# Editing a minibinder against Listeria innocua FosX

The target was the fosfomycin resistance protein FosX from Listeria innocua serovar 6a.

Target sequence: MISGLSHITLIVKDLNKTTTFLEEIFDAEEIYSSGDDTFSLSKEKFFLIAGLWICIMEGESLQERTYNHIAFQIQAEEMDEYIERIKSLGMEIKPERSRVKGEGRSVYFYDYDNHLFELHAGTLEERLKRYHK

Starting minibinder: HRPTILEMIQDYQAISDRGLNSPEADEIYQQLRVLNKPRREIARALRRNPGAAPEERARLRAEAEQLDRDGEVLHARLMELARERAQ

Here is the predicted structure of the unmutated complex.
């Protein structure tokens, strides 16, 4: 039986730049760094973001941007603070799409490797309740 | 303009991009990361609660100033190391 999400792995060009990105925006906690050890395919680091295990591995960036993304949940009153964190790193925030009442607010932004992230201020239950009206 | 600890970390990233990092510079980077975490937490706490008790705000500002001073010592050494390797 699947018991949950174990981790997500992202391939990044520069481990240190991505470390700053994760720490400044998501309050990520680094819990492991391979350094020069060859236990895996390449150099890697492990982080915790709200208890979720994120692995980053050194490698080539995605060649193009797509809508594939990872969304983290936040409270609505925190959204403006997170927008400030993203802007303080010089990251471009994609325009929000039009939302109907009850959907919750979102912001979207890319990291240095063309991975798309979302911060969402809403729940699945709220979204489905709104859609099934 | 005095660099923030985050800006000092970004200076290390630029140094590393140029191939001018060294084991000592890499250690300084790790120390700057250790300072940066509590420093940004203080900045956020002060922004979120501007009406906090004056004594608590003064304590947080004093802690932030000490973190900034410790960062400045590390940053000066980092820039010295980078300058030497660029020669």
């Amino acid at each position: 039986m699947i018991s949950g999400l174990s981790h997500i792995t992202l391939i990044v060009k520069d481990l240190n730049k991505t470390t700053t990105f994760l720490e400044e925006i998501f309050d990520a906690e680094e819990i492991y760094s391979s350094g020069d050890d060859t236990f895996s395919l390449s150099k890697e680091k492990f982080f915790l973001i709200a208890g979720l295990w994120i692995c980053i591995m050194e490698g080539e960036s995605l060649q193009e941007r797509t809508y594939n993304h990872i969304a983290f949940q936040i409270q609505a009153e925190e959204m403006d603070e997170y927008i400030e964190r993203i802007k303080s790193l010089g990251m471009e925030i994609k325009p929000e799409r039009s939302r109907v009442k009850g959907e919750g607010r979102s912001v979207y932004f890319y990291d240095y490797d063309n991975h798309l992230f979302e911060l969402h201020a809403g729940t699945l239950e709220e979204r489905l309740k709104r859609y099934h009206k | 303009h005095r660099p923030t600890i985050l800006e000092m970390i970004q200076d290390y990233q630029a140094i590393s991009d140029r191939g001018l990092n060294s084991p000592e510079a890499d250690e300084i980077y790790q120390q700057l990361r250790v300072l940066n975490k509590p420093r940004r937490e203080i900045a956020r706490a002060l922004r979120r609660n501007p009406g906090a008790a004056p004594e608590e705000r003064a304590r947080l500002r004093a802690e932030a100033e000490q973190l900034d001073r410790d960062g400045e010592v590390l940053h000066a050494r980092l820039m010295e190391l980078a300058r030497e390797r660029a020669q």

All structures and binding effects described here came from computational prediction, and none was measured.

## Variant 1: R48→K

R48→K was predicted to be tolerated, and the starting design remained the baseline. The binder's second helix lost a salt bridge to target E81, but neighbouring binder R47 picked it up, which may explain the tie.

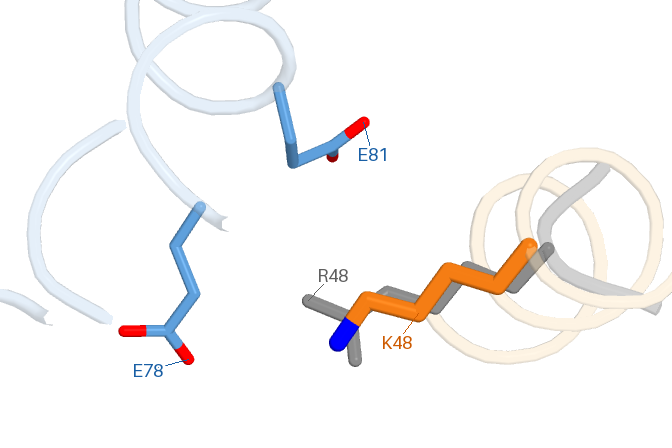
R48→K near target E78 and E81, with the old side chain gray, the new one orange and target residues blue. Dashes in these pictures mark polar contacts in a single prediction; the text follows the consensus of the predictions, so the two can differ.

## Variant 2: R33→N

The modelled interaction got much weaker with R33→N. Arginine, also on the second helix, had formed salt bridges with target E23 and E30, whereas the short, neutral asparagine only grazed target T20. Those bridges apparently outweighed any repulsion from nearby target K45.

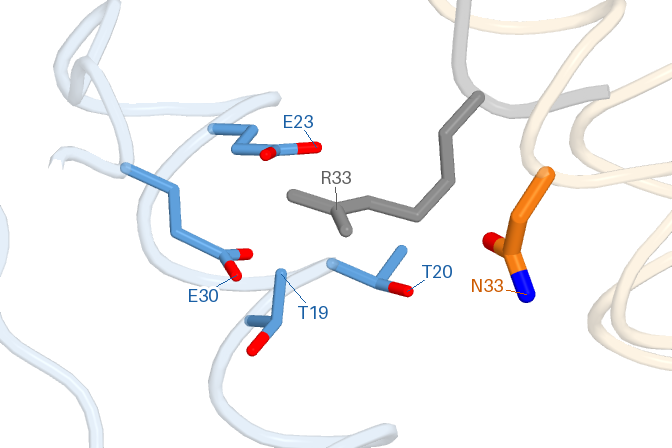
R33→N with target T19, T20, E23 and E30.

## Variant 3: L6→Y/R33→Y

L6→Y/R33→Y came out far behind in the prediction. It replaced both a first-helix leucine that lay against target E24 and L89 and the doubly bridging arginine. The binder could not be placed reliably, so the tyrosines' contacts were unknown.

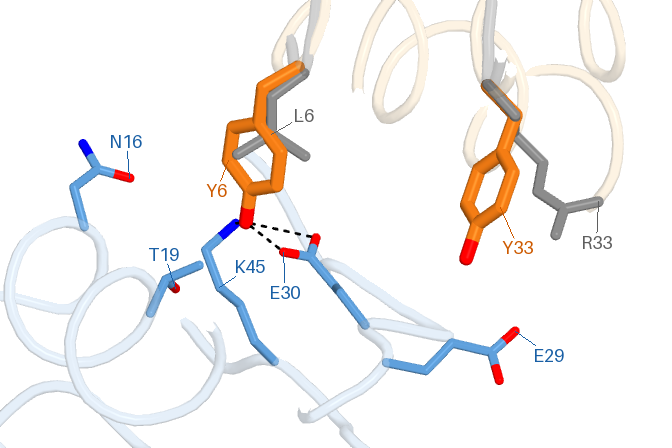
L6→Y/R33→Y, with the old binder overlaid on the new pose, near target N16, T19, E29, E30 and K45.

## Variant 4: Q13→F

Q13→F was predicted to improve binding slightly and became the baseline. Glutamine, on the first helix, had touched target K17 and hydrogen-bonded to T20. Phenylalanine gave up that bond but rested against target N16, K17 and T20, suggesting that a ring could usefully cover the carbon portions of these polar residues.

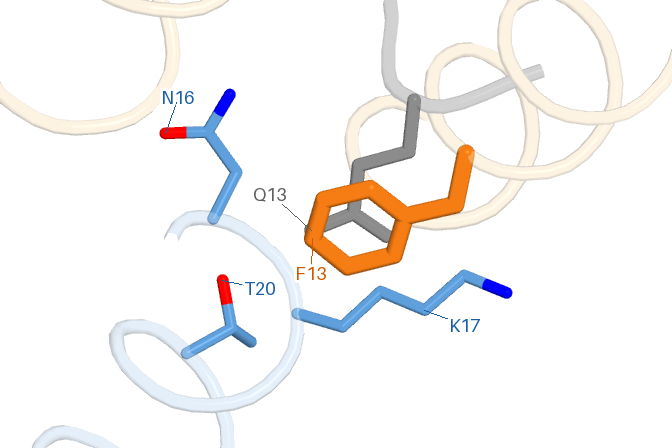
Q13→F beside target N16, K17 and T20.

## Variant 5: Q10→M/D26→E

Q10→M/D26→E came out slightly ahead in the prediction, and both edits were carried forward. Methionine made a hydrophobic contact with target L89, which glutamine had only skimmed. The longer glutamate just reached target N16, where aspartate had had no steady partner. Neither edit was tested alone.

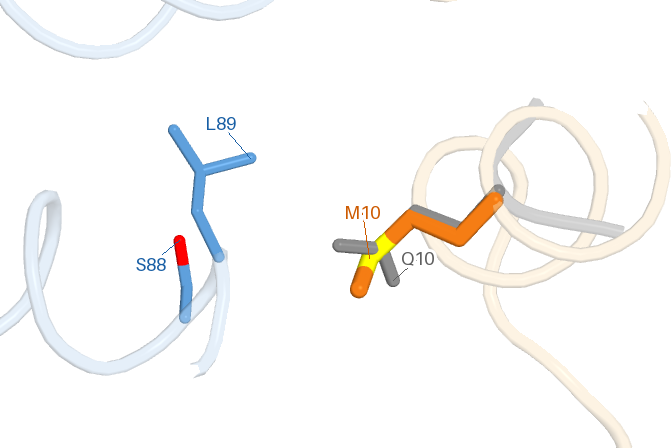
Q10→M beside target S88 and L89.

## Variant 6: L6→N

With L6→N, the modelled interaction probably got weaker, so leucine stayed. Its contacts with target E24, S88 and L89 gave way to a hydrogen bond to the S88 backbone, and binder M10 lost its hold on target L89. A small polar group seemed a poor substitute for that nonpolar coverage.

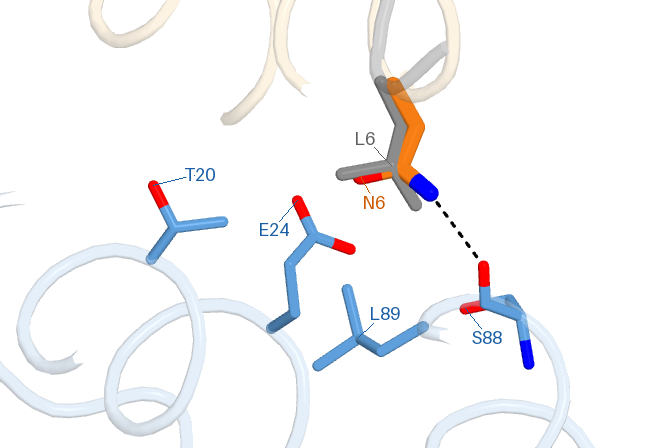
L6→N among target T20, E24, S88 and L89.

## Variant 7: L6→Q/I9→H/E26→S/Y29→W

L6→Q/I9→H/E26→S/Y29→W was predicted to destabilize the complex and was dropped. Glutamine hydrogen-bonded to target E24 and S88, histidine settled against T20, and serine stayed marginal at N16. Tryptophan covered target N16 and T19 but lacked tyrosine's bond to the N16 backbone.

Binder positions 6 and 10 again lost target L89, and binder R48 lost its salt bridge. The L89 loss was a plausible cause, though the four edits could not be separated.

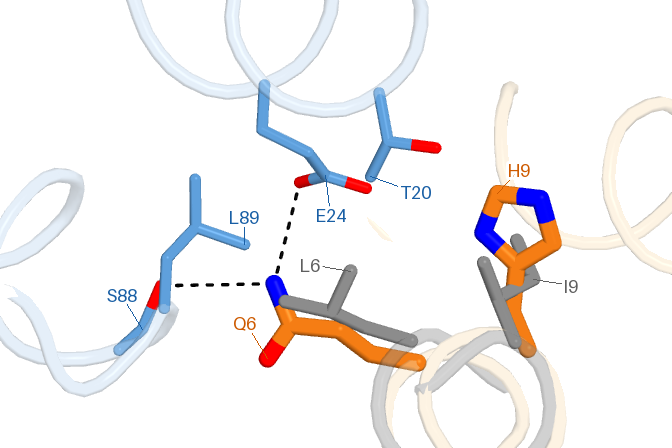
L6→Q/I9→H with target T20, E24, S88 and L89.

## Variant 8: L6→K/I9→N/Y12→T/R33→V

L6→K/I9→N/Y12→T/R33→V was predicted to be severely damaging, and no trustworthy placement emerged. Binder I9 and Y12 had been peripheral, whereas L6 and R33 had made substantial contacts. Valine could not replace arginine's salt bridges, which might have been enough to explain the result.

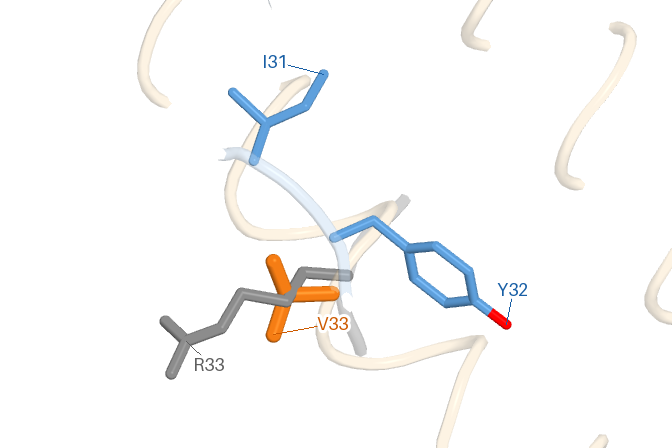
R33→V, with the old binder overlaid on the new pose, near target I31 and Y32.

## Variant 9: L6→I/F13→Q/N36→K/R48→W

The prediction put L6→I/F13→Q/N36→K/R48→W far behind the baseline. Isoleucine still touched target E24 and L89, and glutamine hydrogen-bonded to target T20 and the N16 backbone. Lysine exchanged a hydrogen bond to target E24 for salt bridges with E23 and E24, while tryptophan lay against target E77, E78 and E81 in place of a salt bridge.

Binder Y29, R33 and R40 each lost a contact, but overall the contacts did not explain so large a drop.

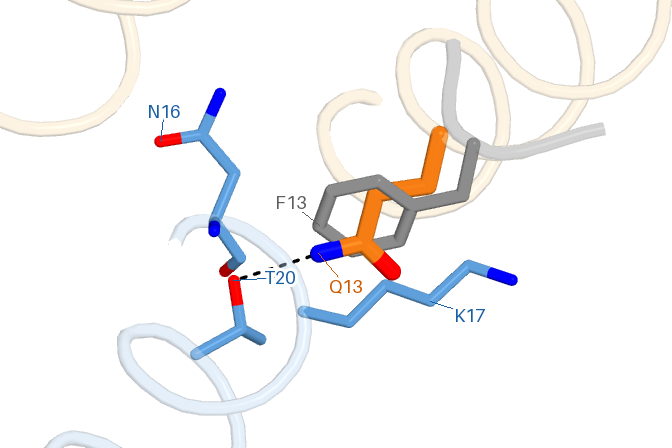
F13→Q with target N16, K17 and T20.

## Variant 10: M10→Q/Y29→W/P38→A/R48→K

M10→Q/Y29→W/P38→A/R48→K left predicted binding about the same and was not adopted. Glutamine traded methionine's hydrophobic contact for hydrogen bonds to the backbone of target S88 and L89. Tryptophan covered target N16 and T19 and bonded to T20. Lysine lost the bridge to target E81, and position 38 stayed out of contact. Gains and losses may have cancelled.

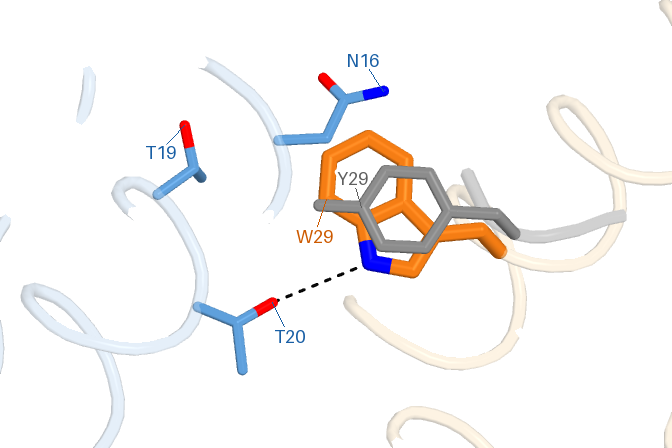
Y29→W beside target N16, T19 and T20.

## Variant 11: R48→H

R48→H was predicted to stabilize the complex slightly and entered the baseline. Histidine leaned against target E81 instead of forming a salt bridge, and the like-charge encounter with target R85 disappeared. Lysine had also removed that encounter without a gain, so relief of repulsion was unlikely to be the whole explanation.

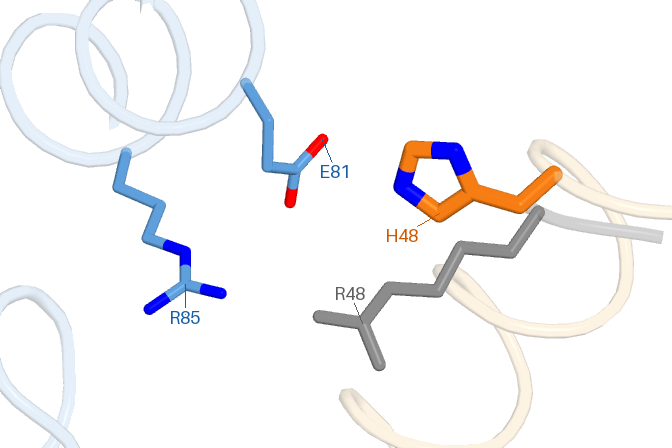
R48→H near target E81 and R85.

## Variant 12: S16→A/H48→R

S16→A/H48→R came out level in the prediction, so the baseline held. Binder position 16 had no steady contact either way, and the restored arginine did not keep histidine's contact with target E81. Elsewhere, binder I9 met target T20 and binder R40 bridged to target D27, perhaps compensating.

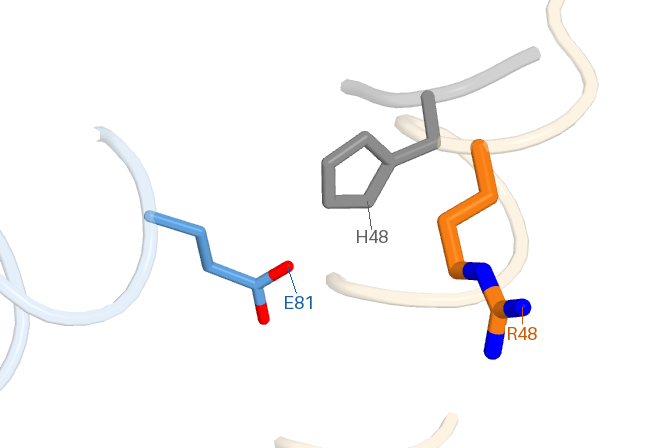
H48→R with target E81.

## Variant 13: F13→Y/R44→K

F13→Y/R44→K was predicted to impair binding greatly. Tyrosine kept the ring's contacts and added hydrogen bonds to target T20 and the N16 backbone. Lysine kept the salt bridge to target D27 but lost arginine's bridge to E81 and its bond to the E24 backbone.

Arginine's broad guanidinium group may have linked partners that lysine could not. However, binder M10, E26 and Y29 also lost contacts, and tyrosine could have shared the blame.

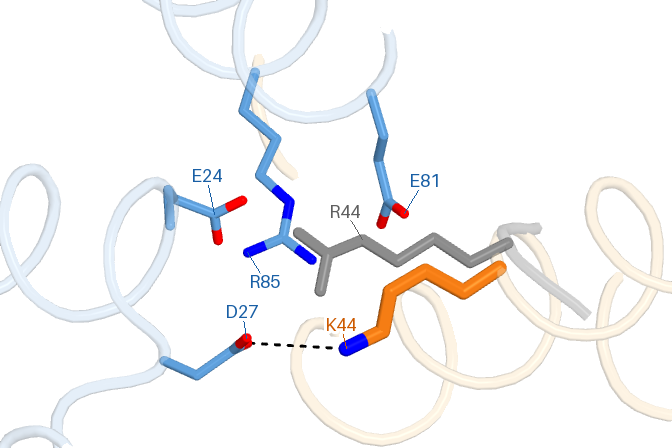
R44→K among target E24, D27, E81 and R85.

## Variant 14: P3→L/P23→A/A43→L/H48→R

P3→L/P23→A/A43→L/H48→R was predicted to be slightly advantageous and became the baseline. None of the new side chains touched the target steadily, so the benefit was presumably indirect, perhaps from replacing prolines in a loop and the second helix. Binder Q30 gained a hydrogen bond to target N16, binder R47 moved its salt bridge from target E81 to E84, and binder R44 lost its bridge to E81.

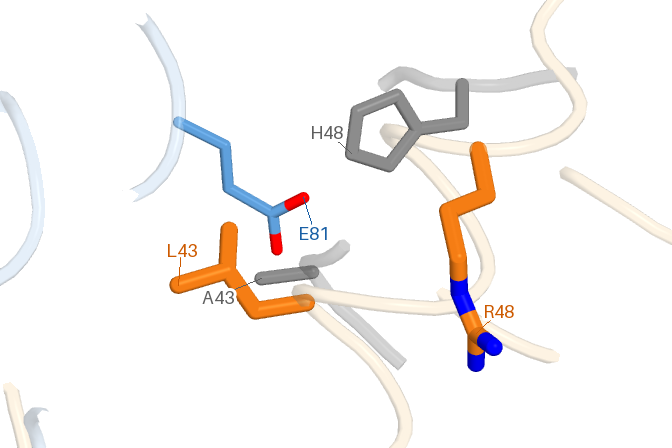
H48→R/A43→L with target E81.

## Variant 15: F13→Y/R33→N

The modelled interaction became far weaker with F13→Y/R33→N. Tyrosine again added hydrogen bonds to target N16 and T20, while binder M10, E26 and Y29 again lost contacts. Asparagine gave up the bridges to target E23 and E30. Since R33→N alone had been very damaging in the prediction, it was the likelier cause.

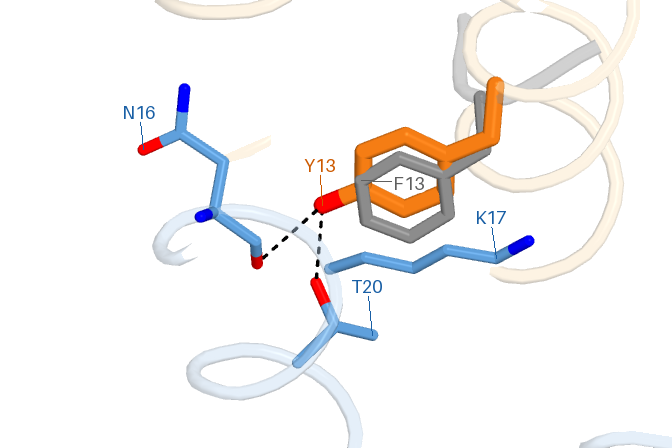
F13→Y beside target N16, K17 and T20.

## Variant 16: F13→Q

F13→Q made little difference to predicted binding, and phenylalanine stayed. Glutamine retained only the contact with target K17, while binder R33 gained close contact with target E23. The ring's small earlier advantage apparently depended on the surrounding sequence.

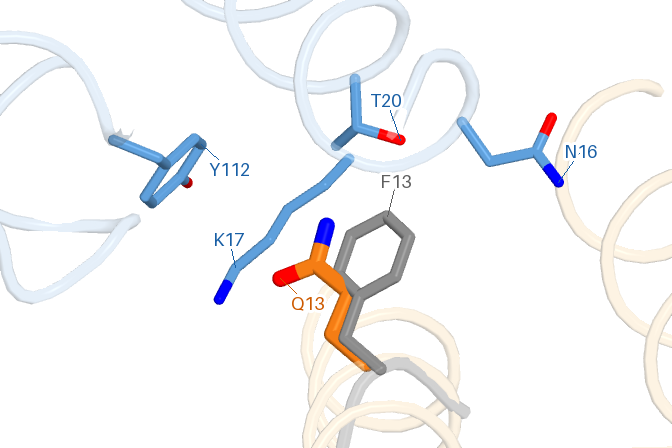
F13→Q with target N16, K17, T20 and Y112.

## The resulting design and what FosX favored

The best design was variant 14, carrying P3→L/Q10→M/Q13→F/P23→A/D26→E/A43→L relative to the start. Although each accepted step was slight, it came out far ahead of the starting design in the prediction, with a confidently modelled interface.

Final sequence: HRLTILEMIMDYFAISDRGLNSAEAEEIYQQLRVLNKPRREILRALRRNPGAAPEERARLRAEAEQLDRDGEVLHARLMELARERAQ

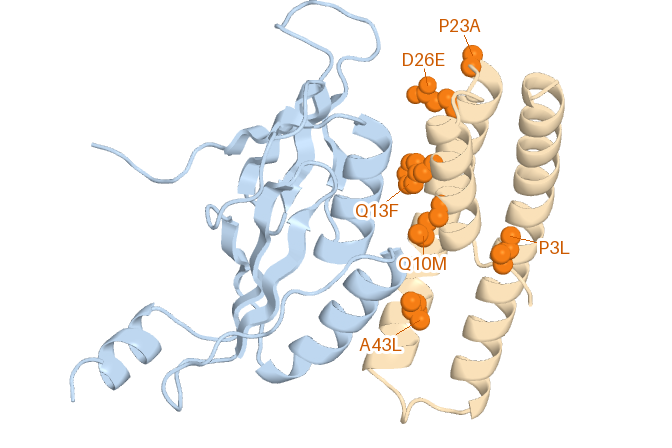
The whole final complex, with the target pale blue, the binder pale orange and side chains that differ from the start as orange spheres.

The predictions favored arginines along the binder's second helix, facing the target's acidic residues. The clearest case was binder R33, bridging target E23 and E30: every variant that replaced it fell far behind. In the final model, binder N36 and R40 engaged target E24, binder R44 paired with target D27, and binder R47 with target E84. Binder position 48 was more forgiving.

On the first helix, the predictions favored leucine at position 6 and, less certainly, methionine at 10, both against target L89. Phenylalanine at 13 offered at most a small benefit, and binder D17 paired with target K17. From the second helix, binder E26, Y29 and Q30 supplied hydrogen bonds to target N16.

The models argued against replacing binder R33, putting polar residues at position 6, or combining F13→Y with R44→K. Extra hydrogen bonds or salt bridges did not reliably improve predicted binding when established contacts were lost along the way.